# Mutating a nanobody against a polyketide cyclase

The target was a polyketide cyclase from Micromonosporaceae.

Target sequence: MIHPWAGHGVSWARRDTYRSDVTQPRAESSMHAEALIAASPQQVYTHLVDVARWPDWVPGVRATRVPGGIRLGAEFEVEMYGARLEAVVTEYEPDTRFGWIGSSVDLSIYQAWILVPVAPGTHVIAKKVERELTTVLMRNSPAEEIYYAHQDTLLRLKQRAEGVAPSA

Starting nanobody, numbered sequentially rather than by an antibody scheme: EVQLVESGGGLVQPGRSLTLSCAASGFDVSMNNMGWYRQAPGKQRELVAAILVSNINYADSVKGRFTISRDNAKNSIYLQMNSLRPEDTALYYCARDDFDDDGGEFNYWGQGTQVTVSS

Backbone model:
Amino acid sequence: MIHPWAGHGVSWARRDTYRSDVTQPRAESSMHAEALIAASPQQVYTHLVDVARWPDWVPGVRATRVPGGIRLGAEFEVEMYGARLEAVVTEYEPDTRFGWIGSSVDLSIYQAWILVPVAPGTHVIAKKVERELTTVLMRNSPAEEIYYAHQDTLLRLKQRAEGVAPSA
Amino acid sequence: EVQLVESGGGLVQPGRSLTLSCAASGFDVSMNNMGWYRQAPGKQRELVAAILVSNINYADSVKGRFTISRDNAKNSIYLQMNSLRPEDTALYYCARDDFDDDGGEFNYWGQGTQVTVSS
């Protein structure tokens, strides 16, 4: 099946690894996506860090709880793909970088975004790493919708940022 | 520079308690997935306990006996080990779980602190 993002200017790659240097080896999926977004880095960043609004546009996110403002070290909750993650912002540079780590019972997630100005828009580089803490789950690929969620998130960010671009 | 320094190991009798400490420098423990691992002679290294934000995970073999905790002001994590058994004998490592795998390295490790449980 051809993925719905085909031909939308988003490039994407996934690498799965198996770490066996411990008694409880961990499956790891590393996902990388890039796109050119026709909006300023500030416009892109504003949508990206508005964690309270992620349920409106981020695939698979059902709810967030953001008790304070988003900044370096801020803690928040995100409910995605049937898991409640407790998360902390680990990278935060306005208009340039945003990153967080989070975990639930058996899952850890790292997600990071780098924004590079390119006239007239922004080159966005997105990385996600997922790690499972049980050996049983290390043998399974995620569901197809989870498999493509990272690329779909970047496409949704692109659409959202370009649709809200300032008018003169 | 990232550094992790474990302390508090020693020789103890079965049934006794120890507290391990890990002092971190060069990063904030509160913004990282931190853990304790152990390696017994001739065995693979195994996760003992991990902490991220408020999520805590324990190996089944230590649940109910061991407690991981974090002191953000001291930039340190601890492992309270109660009801120690001979099979807990191992070199215990503090670790920061690094999500960046570009170098093939998974964790930053301390030098370890030896725990020996013997009568």

Every structure and effect described here was computed from a prediction of the complex and its interface, and none was measured.

## D98Y

With D98Y in CDR3, the nanobody was predicted to bind far worse than the starting design. D98 had made a backbone hydrogen bond to the target's R131, whereas the tyrosine variant could not be placed on the target with confidence. Tyrosine can make the same backbone bond, so its bulk or the lost charge may have disturbed the shape of the loop.

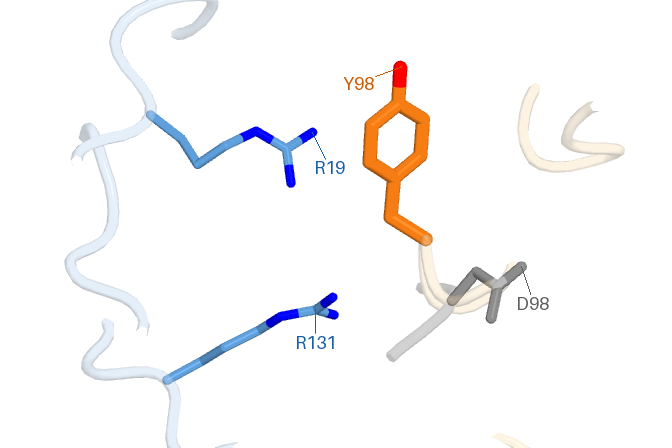
D98Y laid onto the earlier design's pose, with the old side chain gray, the new one orange and target residues R19 and R131 blue. Only one of the repeated predictions is pictured each time, with dashes for its possible hydrogen bonds; the text goes by what most predictions agree on, which may be fewer bonds.

## N55I

The CDR2 mutation N55I ranked better than the start and became the running best. The asparagine had rested against the target's E86 and hydrogen bonded to S103. Isoleucine gave up that bonding and lay against E86, S103 and S104, while the binder's D100 gained a backbone hydrogen bond to target K127. Covering this patch with a branched aliphatic side chain was apparently worth more than pairing with its polar groups.

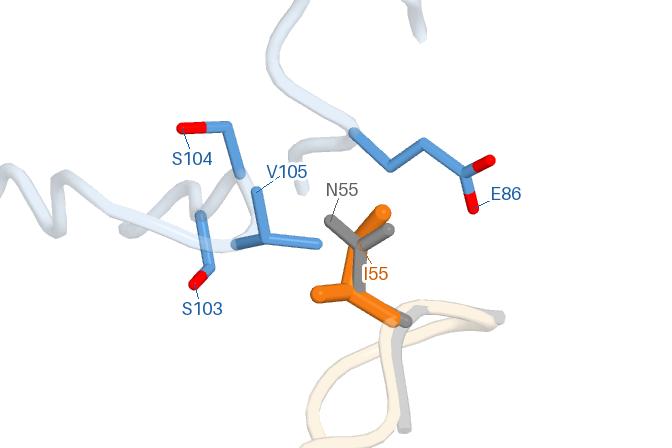
N55I with target residues E86, S103, S104 and V105.

## D97Q

Predicted affinity was far lower when D97Q was added to the running best. In that design, D97 of CDR3 had formed a salt bridge with the target's R131. With glutamine, no reliable binding arrangement emerged. A neutral amide cannot balance an arginine's charge, which is a likely cause, although the side chain also grew longer.

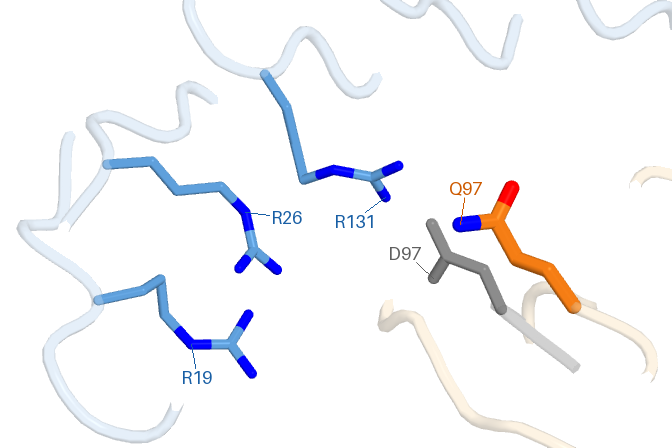
D97Q with target residues R19, R26 and R131.

## N107F

N107F, near the end of CDR3, was predicted to be advantageous and was carried forward alongside N55I. The asparagine had made no consistent contact with the target, but the phenyl ring reached D21 in a target loop. Elsewhere, the binder's F99 lost its contact with target V129. The gain plausibly came from extending the interface at a position that had contributed little.

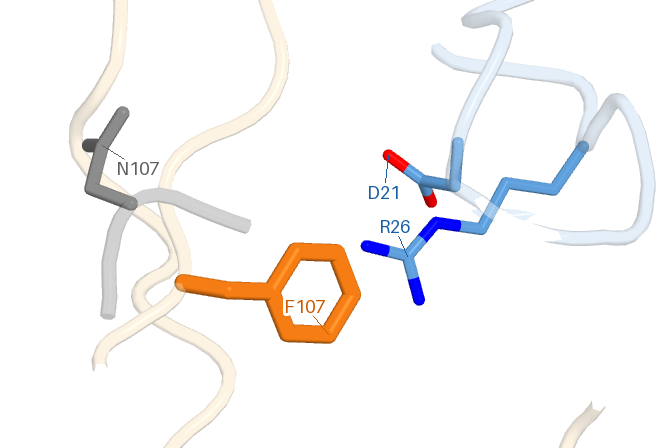
N107F with target residues D21 and R26.

## F107R

Changing the same position again, F107R, gave a design expected to be a far weaker binder, so phenylalanine stayed. Where the ring had leaned on the target's D21, arginine formed a salt bridge with it. The rest of CDR3 gained some contacts, but D97 lost its bridge to target R131 and D100 came away from target Y110. An added positive charge may have been a poor match for this arginine-rich surface, even with an acidic partner available.

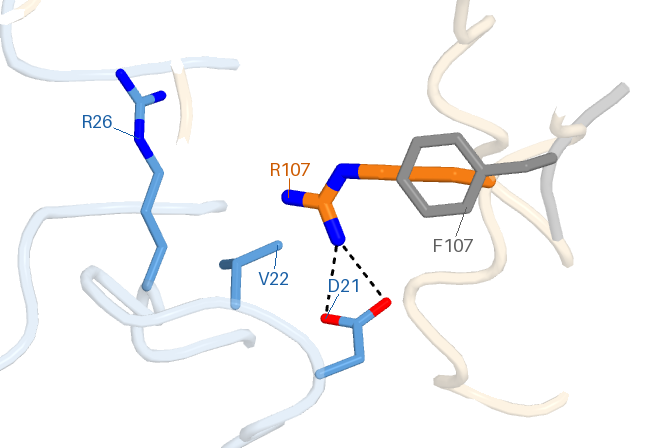
F107R with target residues D21, V22 and R26.

## D97E

The charge-preserving mutation D97E ranked far worse than the running best. At this stage D97 bridged to both R26 and R131 of the target, and glutamate kept only R131. The binder's E105 also paired with R131, but D98 lost its backbone bond to that arginine, F99 traded target I101 for V129, and Y37 left target V22. Together with D97Q, this suggested that the site needed aspartate's short reach, with charge alone being insufficient.

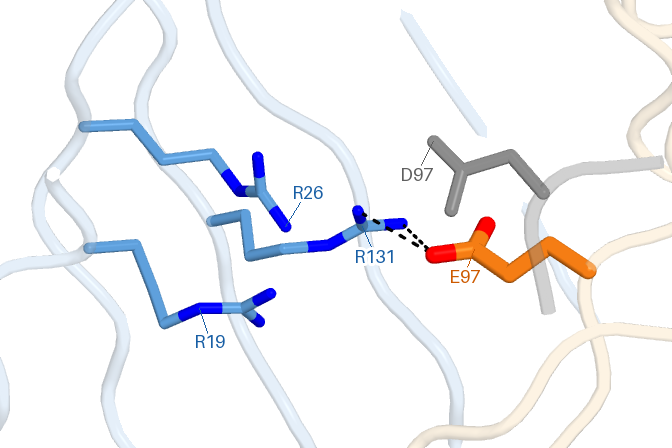
D97E with target residues R19, R26 and R131.

## G103R

G103R in CDR3 was predicted to be tolerated, ranking about level with the running best, and was not kept. Neither glycine nor arginine engaged the target in any lasting way. The nearby binder residue E105 came against target R19 but also approached the like-charged E28. Those effects may have offset each other, or simply mattered little.

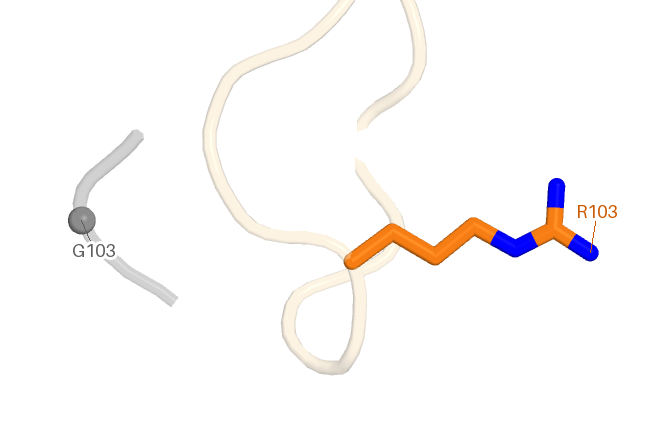
G103R, with the old binder laid onto the new pose and no target residue near enough to draw.

## I55N

The reversion I55N was predicted to bind far worse, and isoleucine was retained. In the running best, I55 touched the target's E86, S104 and V105. Asparagine stayed against E86 and S104 and recovered a hydrogen bond to S103, but lost V105, while the binder's D100 parted from target Y110. The preference for isoleucine therefore held with F107 present too, supporting the idea that nonpolar coverage suited this patch.

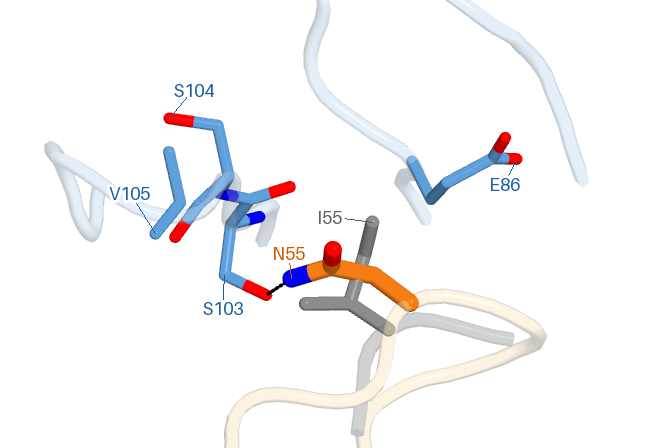
I55N with target residues E86, S103, S104 and V105.

## N33I

Predicted affinity was higher with N33I in CDR1, which joined N55I+N107F in the running best. N33 had only grazed the target's I101 and R131. Isoleucine's contacts were also light, but extended to S103 and S108. In CDR3, F99 regained target V129 and E105 met R19, while D100 lost Y110. Isoleucine may have filled space beside the hydrophobic I101 or helped seat CDR3, though such faint contacts left the cause uncertain.

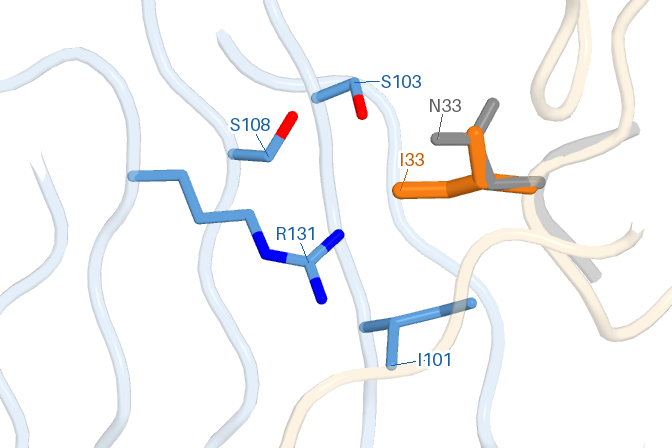
N33I with target residues I101, S103, S108 and R131.

## N57D

N57D in CDR2 left predicted affinity essentially unchanged, and the running best stood. The asparagine had just brushed the target's V105, and aspartate made no persistent contact. In the binder's framework, E46 picked up a contact with target T23. Position 57 seemed to lie at the rim of the interface, where a new negative charge had no partner and cost little.

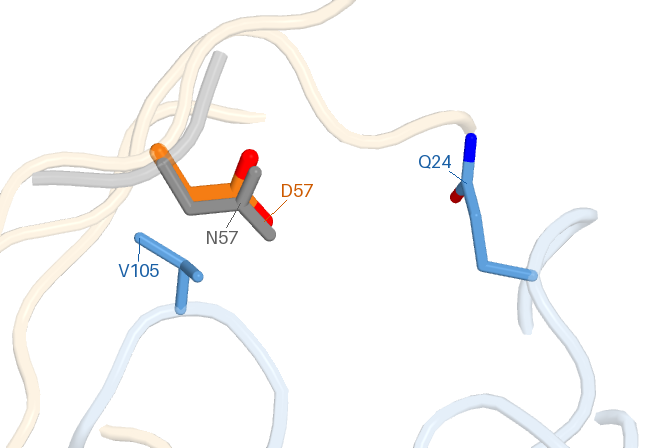
N57D with target residues Q24 and V105.

## F99Y

Adding a hydroxyl in CDR3 through F99Y was predicted to be severely damaging. F99 had nestled among the target's I101, S108, I109, Y110, V129 and R131. Tyrosine kept most of these neighbors and hydrogen bonded to S108, but no longer touched I109. The binder's D101 also exchanged its salt bridge with target K127 for a backbone hydrogen bond. Making room for a polar group probably nudged the ring out of its best fit in this largely hydrophobic site.

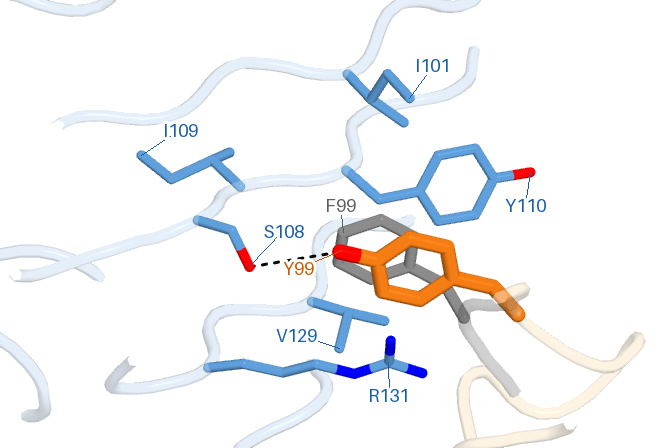
F99Y with target residues I101, S108, I109, Y110, V129 and R131.

## F107I

The F107I design ranked far worse than the running best. By then F107 lay against the target's R19 and V22, whereas isoleucine managed only a glancing contact with R26. The binder's Q44, V53 and E105 also lost their respective contacts with target T23, A87 and R19. Hydrophobicity alone did not appear to be enough here, and the shorter, branched side chain probably lacked the reach and flat face of the ring.

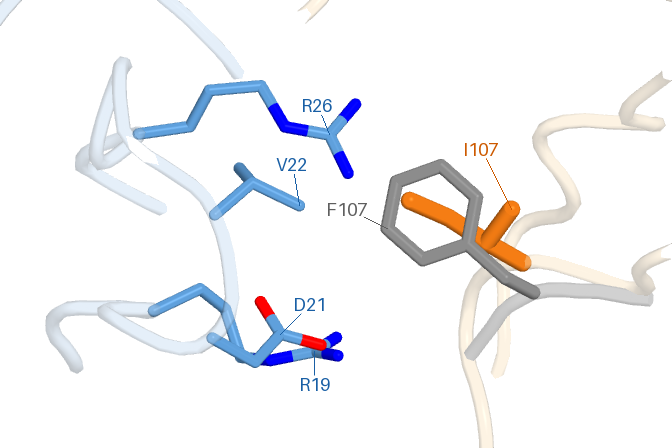
F107I with target residues R19, D21, V22 and R26.

## F99L

With F99L, the nanobody was expected to be a much weaker binder. Leucine held on to the target's S108, Y110 and R131 but lost the ring's contacts with I101, I109 and V129. The binder shifted on the target, losing the D97 salt bridge to target R26 and the D98 backbone bond to R131. Phenylalanine thus seemed to act as an anchor that also aligned the neighboring polar contacts.

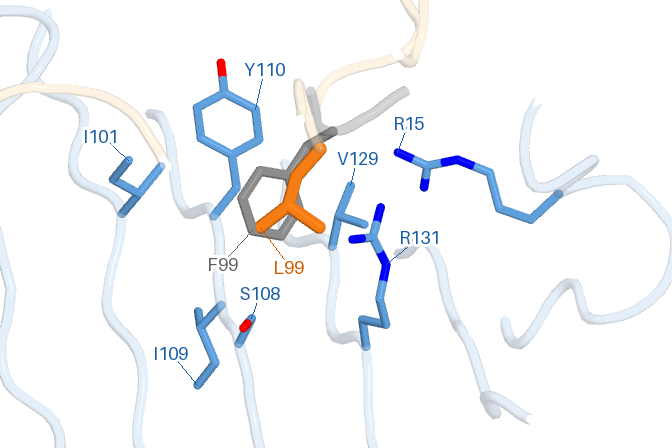
F99L with target residues including I101, S108, I109, Y110, V129 and R131.

## I56P

I56P in CDR2 was predicted to bind worse and was dropped. Isoleucine had had no regular partner on the target, and proline only skimmed V105. Its neighbors in the binder rearranged: L52 gained target V88, V53 lost A87, and I55 left S103 while gaining a backbone hydrogen bond to E86. Proline restricts the backbone and removes an amide hydrogen, so it may have distorted the segment that presented those residues.

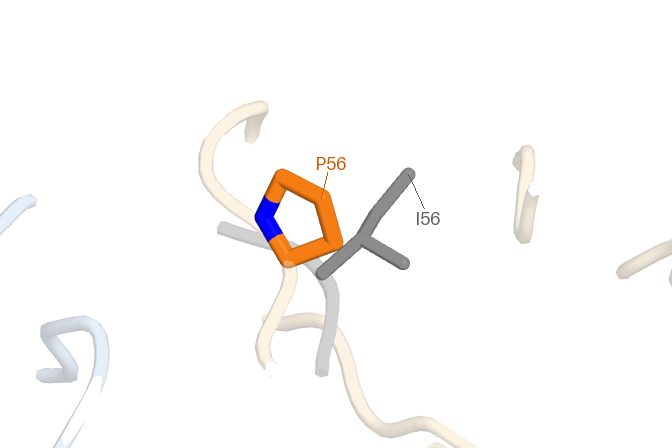
I56P, with no target residue close enough to be shown.

## D98P

A proline in CDR3, D98P, also lowered predicted affinity relative to the running best. The backbone hydrogen bond to the target's R131 gave way to a marginal contact with R19. The binder's F99 lost target I101, E105 lost R19, and the salt bridge with target K127 passed from D101 to D102. As with D98Y, the result was consistent with aspartate supporting a loop shape that placed F99 well.

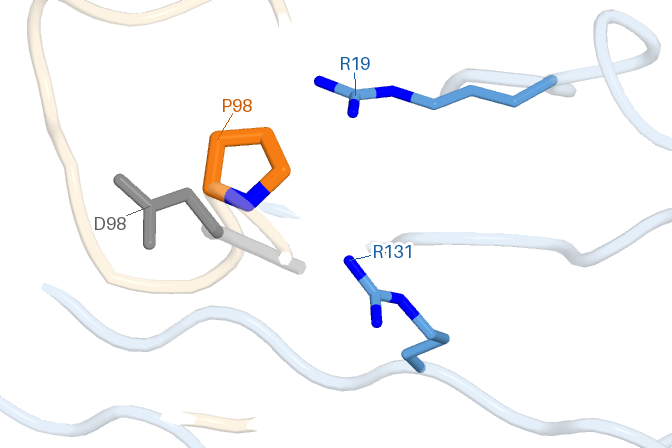
D98P with target residues R19 and R131.

## G104T

G104T, further along CDR3, ranked far worse and was not carried forward. Glycine had lightly touched the target's E28, and threonine added an equally faint contact with R19. Elsewhere, the binder's R45 lost its main-chain hydrogen bond with target T23, and F107 lost V22. The local contacts did not explain so large a drop, but glycine's small size or flexibility may have let the target loop settle against the binder.

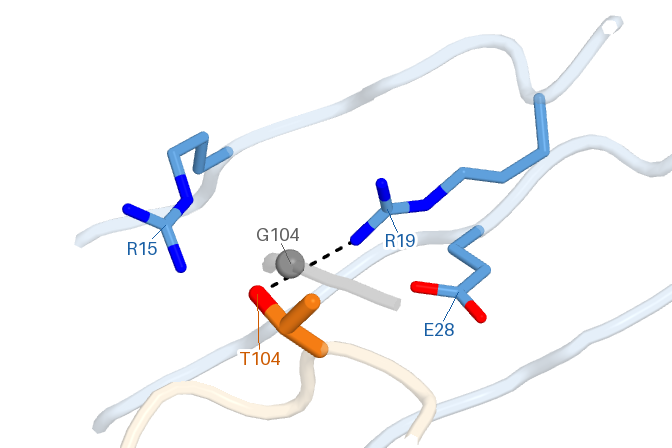
G104T with target residues R15, R19 and E28.

## The final design

The best design overall was N33I+N55I+N107F. It ranked far better than the start, and its interface was predicted with confidence. Each retained mutation replaced an asparagine with a hydrophobic residue, and each improved the ranking when it was added.

Final sequence: EVQLVESGGGLVQPGRSLTLSCAASGFDVSMNIMGWYRQAPGKQRELVAAILVSIINYADSVKGRFTISRDNAKNSIYLQMNSLRPEDTALYYCARDDFDDDGGEFFYWGQGTQVTVSS

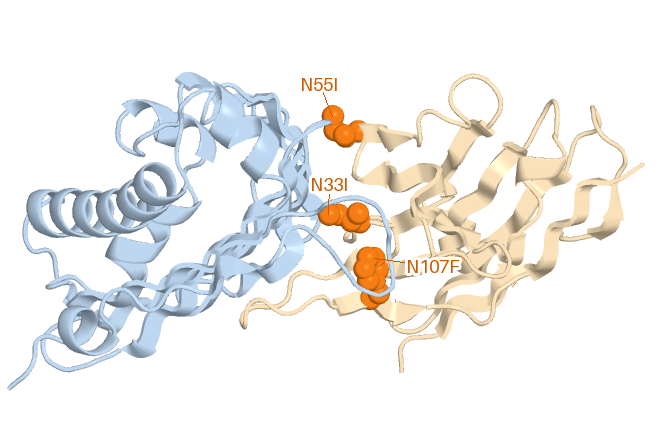
The whole final complex, with the target pale blue, the binder pale orange and the side chains changed by N33I+N55I+N107F as orange spheres.

## What the predictions favored

Against this target, the predictions favored a CDR3 anchored by phenylalanine at binder position 99, set among the target's I101, I109, Y110 and V129. Beside it they preferred aspartate at 97, pairing with target R26 and R131, and aspartate at 98, with its backbone bond to R131. Glycine was preferred at 104 and a phenyl ring at 107, against the target loop carrying R19 and V22. In the other CDRs, isoleucine outranked asparagine at 33, near target I101, and at 55, over target E86, S103 and S104.

Other contacts in the final model were never tested by mutation. The binder's M31 and L52 covered the target around L72 and I101 respectively, V53 and S54 met target E86, and D101 and E105 paired with target K127 and R19. Framework residues Y37, Q44, R45, L47 and W109 held the target segment from V22 to Q24.

The predictions argued against even conservative changes at binder positions 97 and 99, against proline at 56 or 98, and against tyrosine at 98, threonine at 104, and arginine or isoleucine at 107. Positions 57 and 103 each accepted a charged residue without benefit. A new hydrogen bond or salt bridge was no assurance of higher predicted affinity: at 55, 99 and 107, a well-fitting nonpolar side chain ranked above the polar alternative that made one.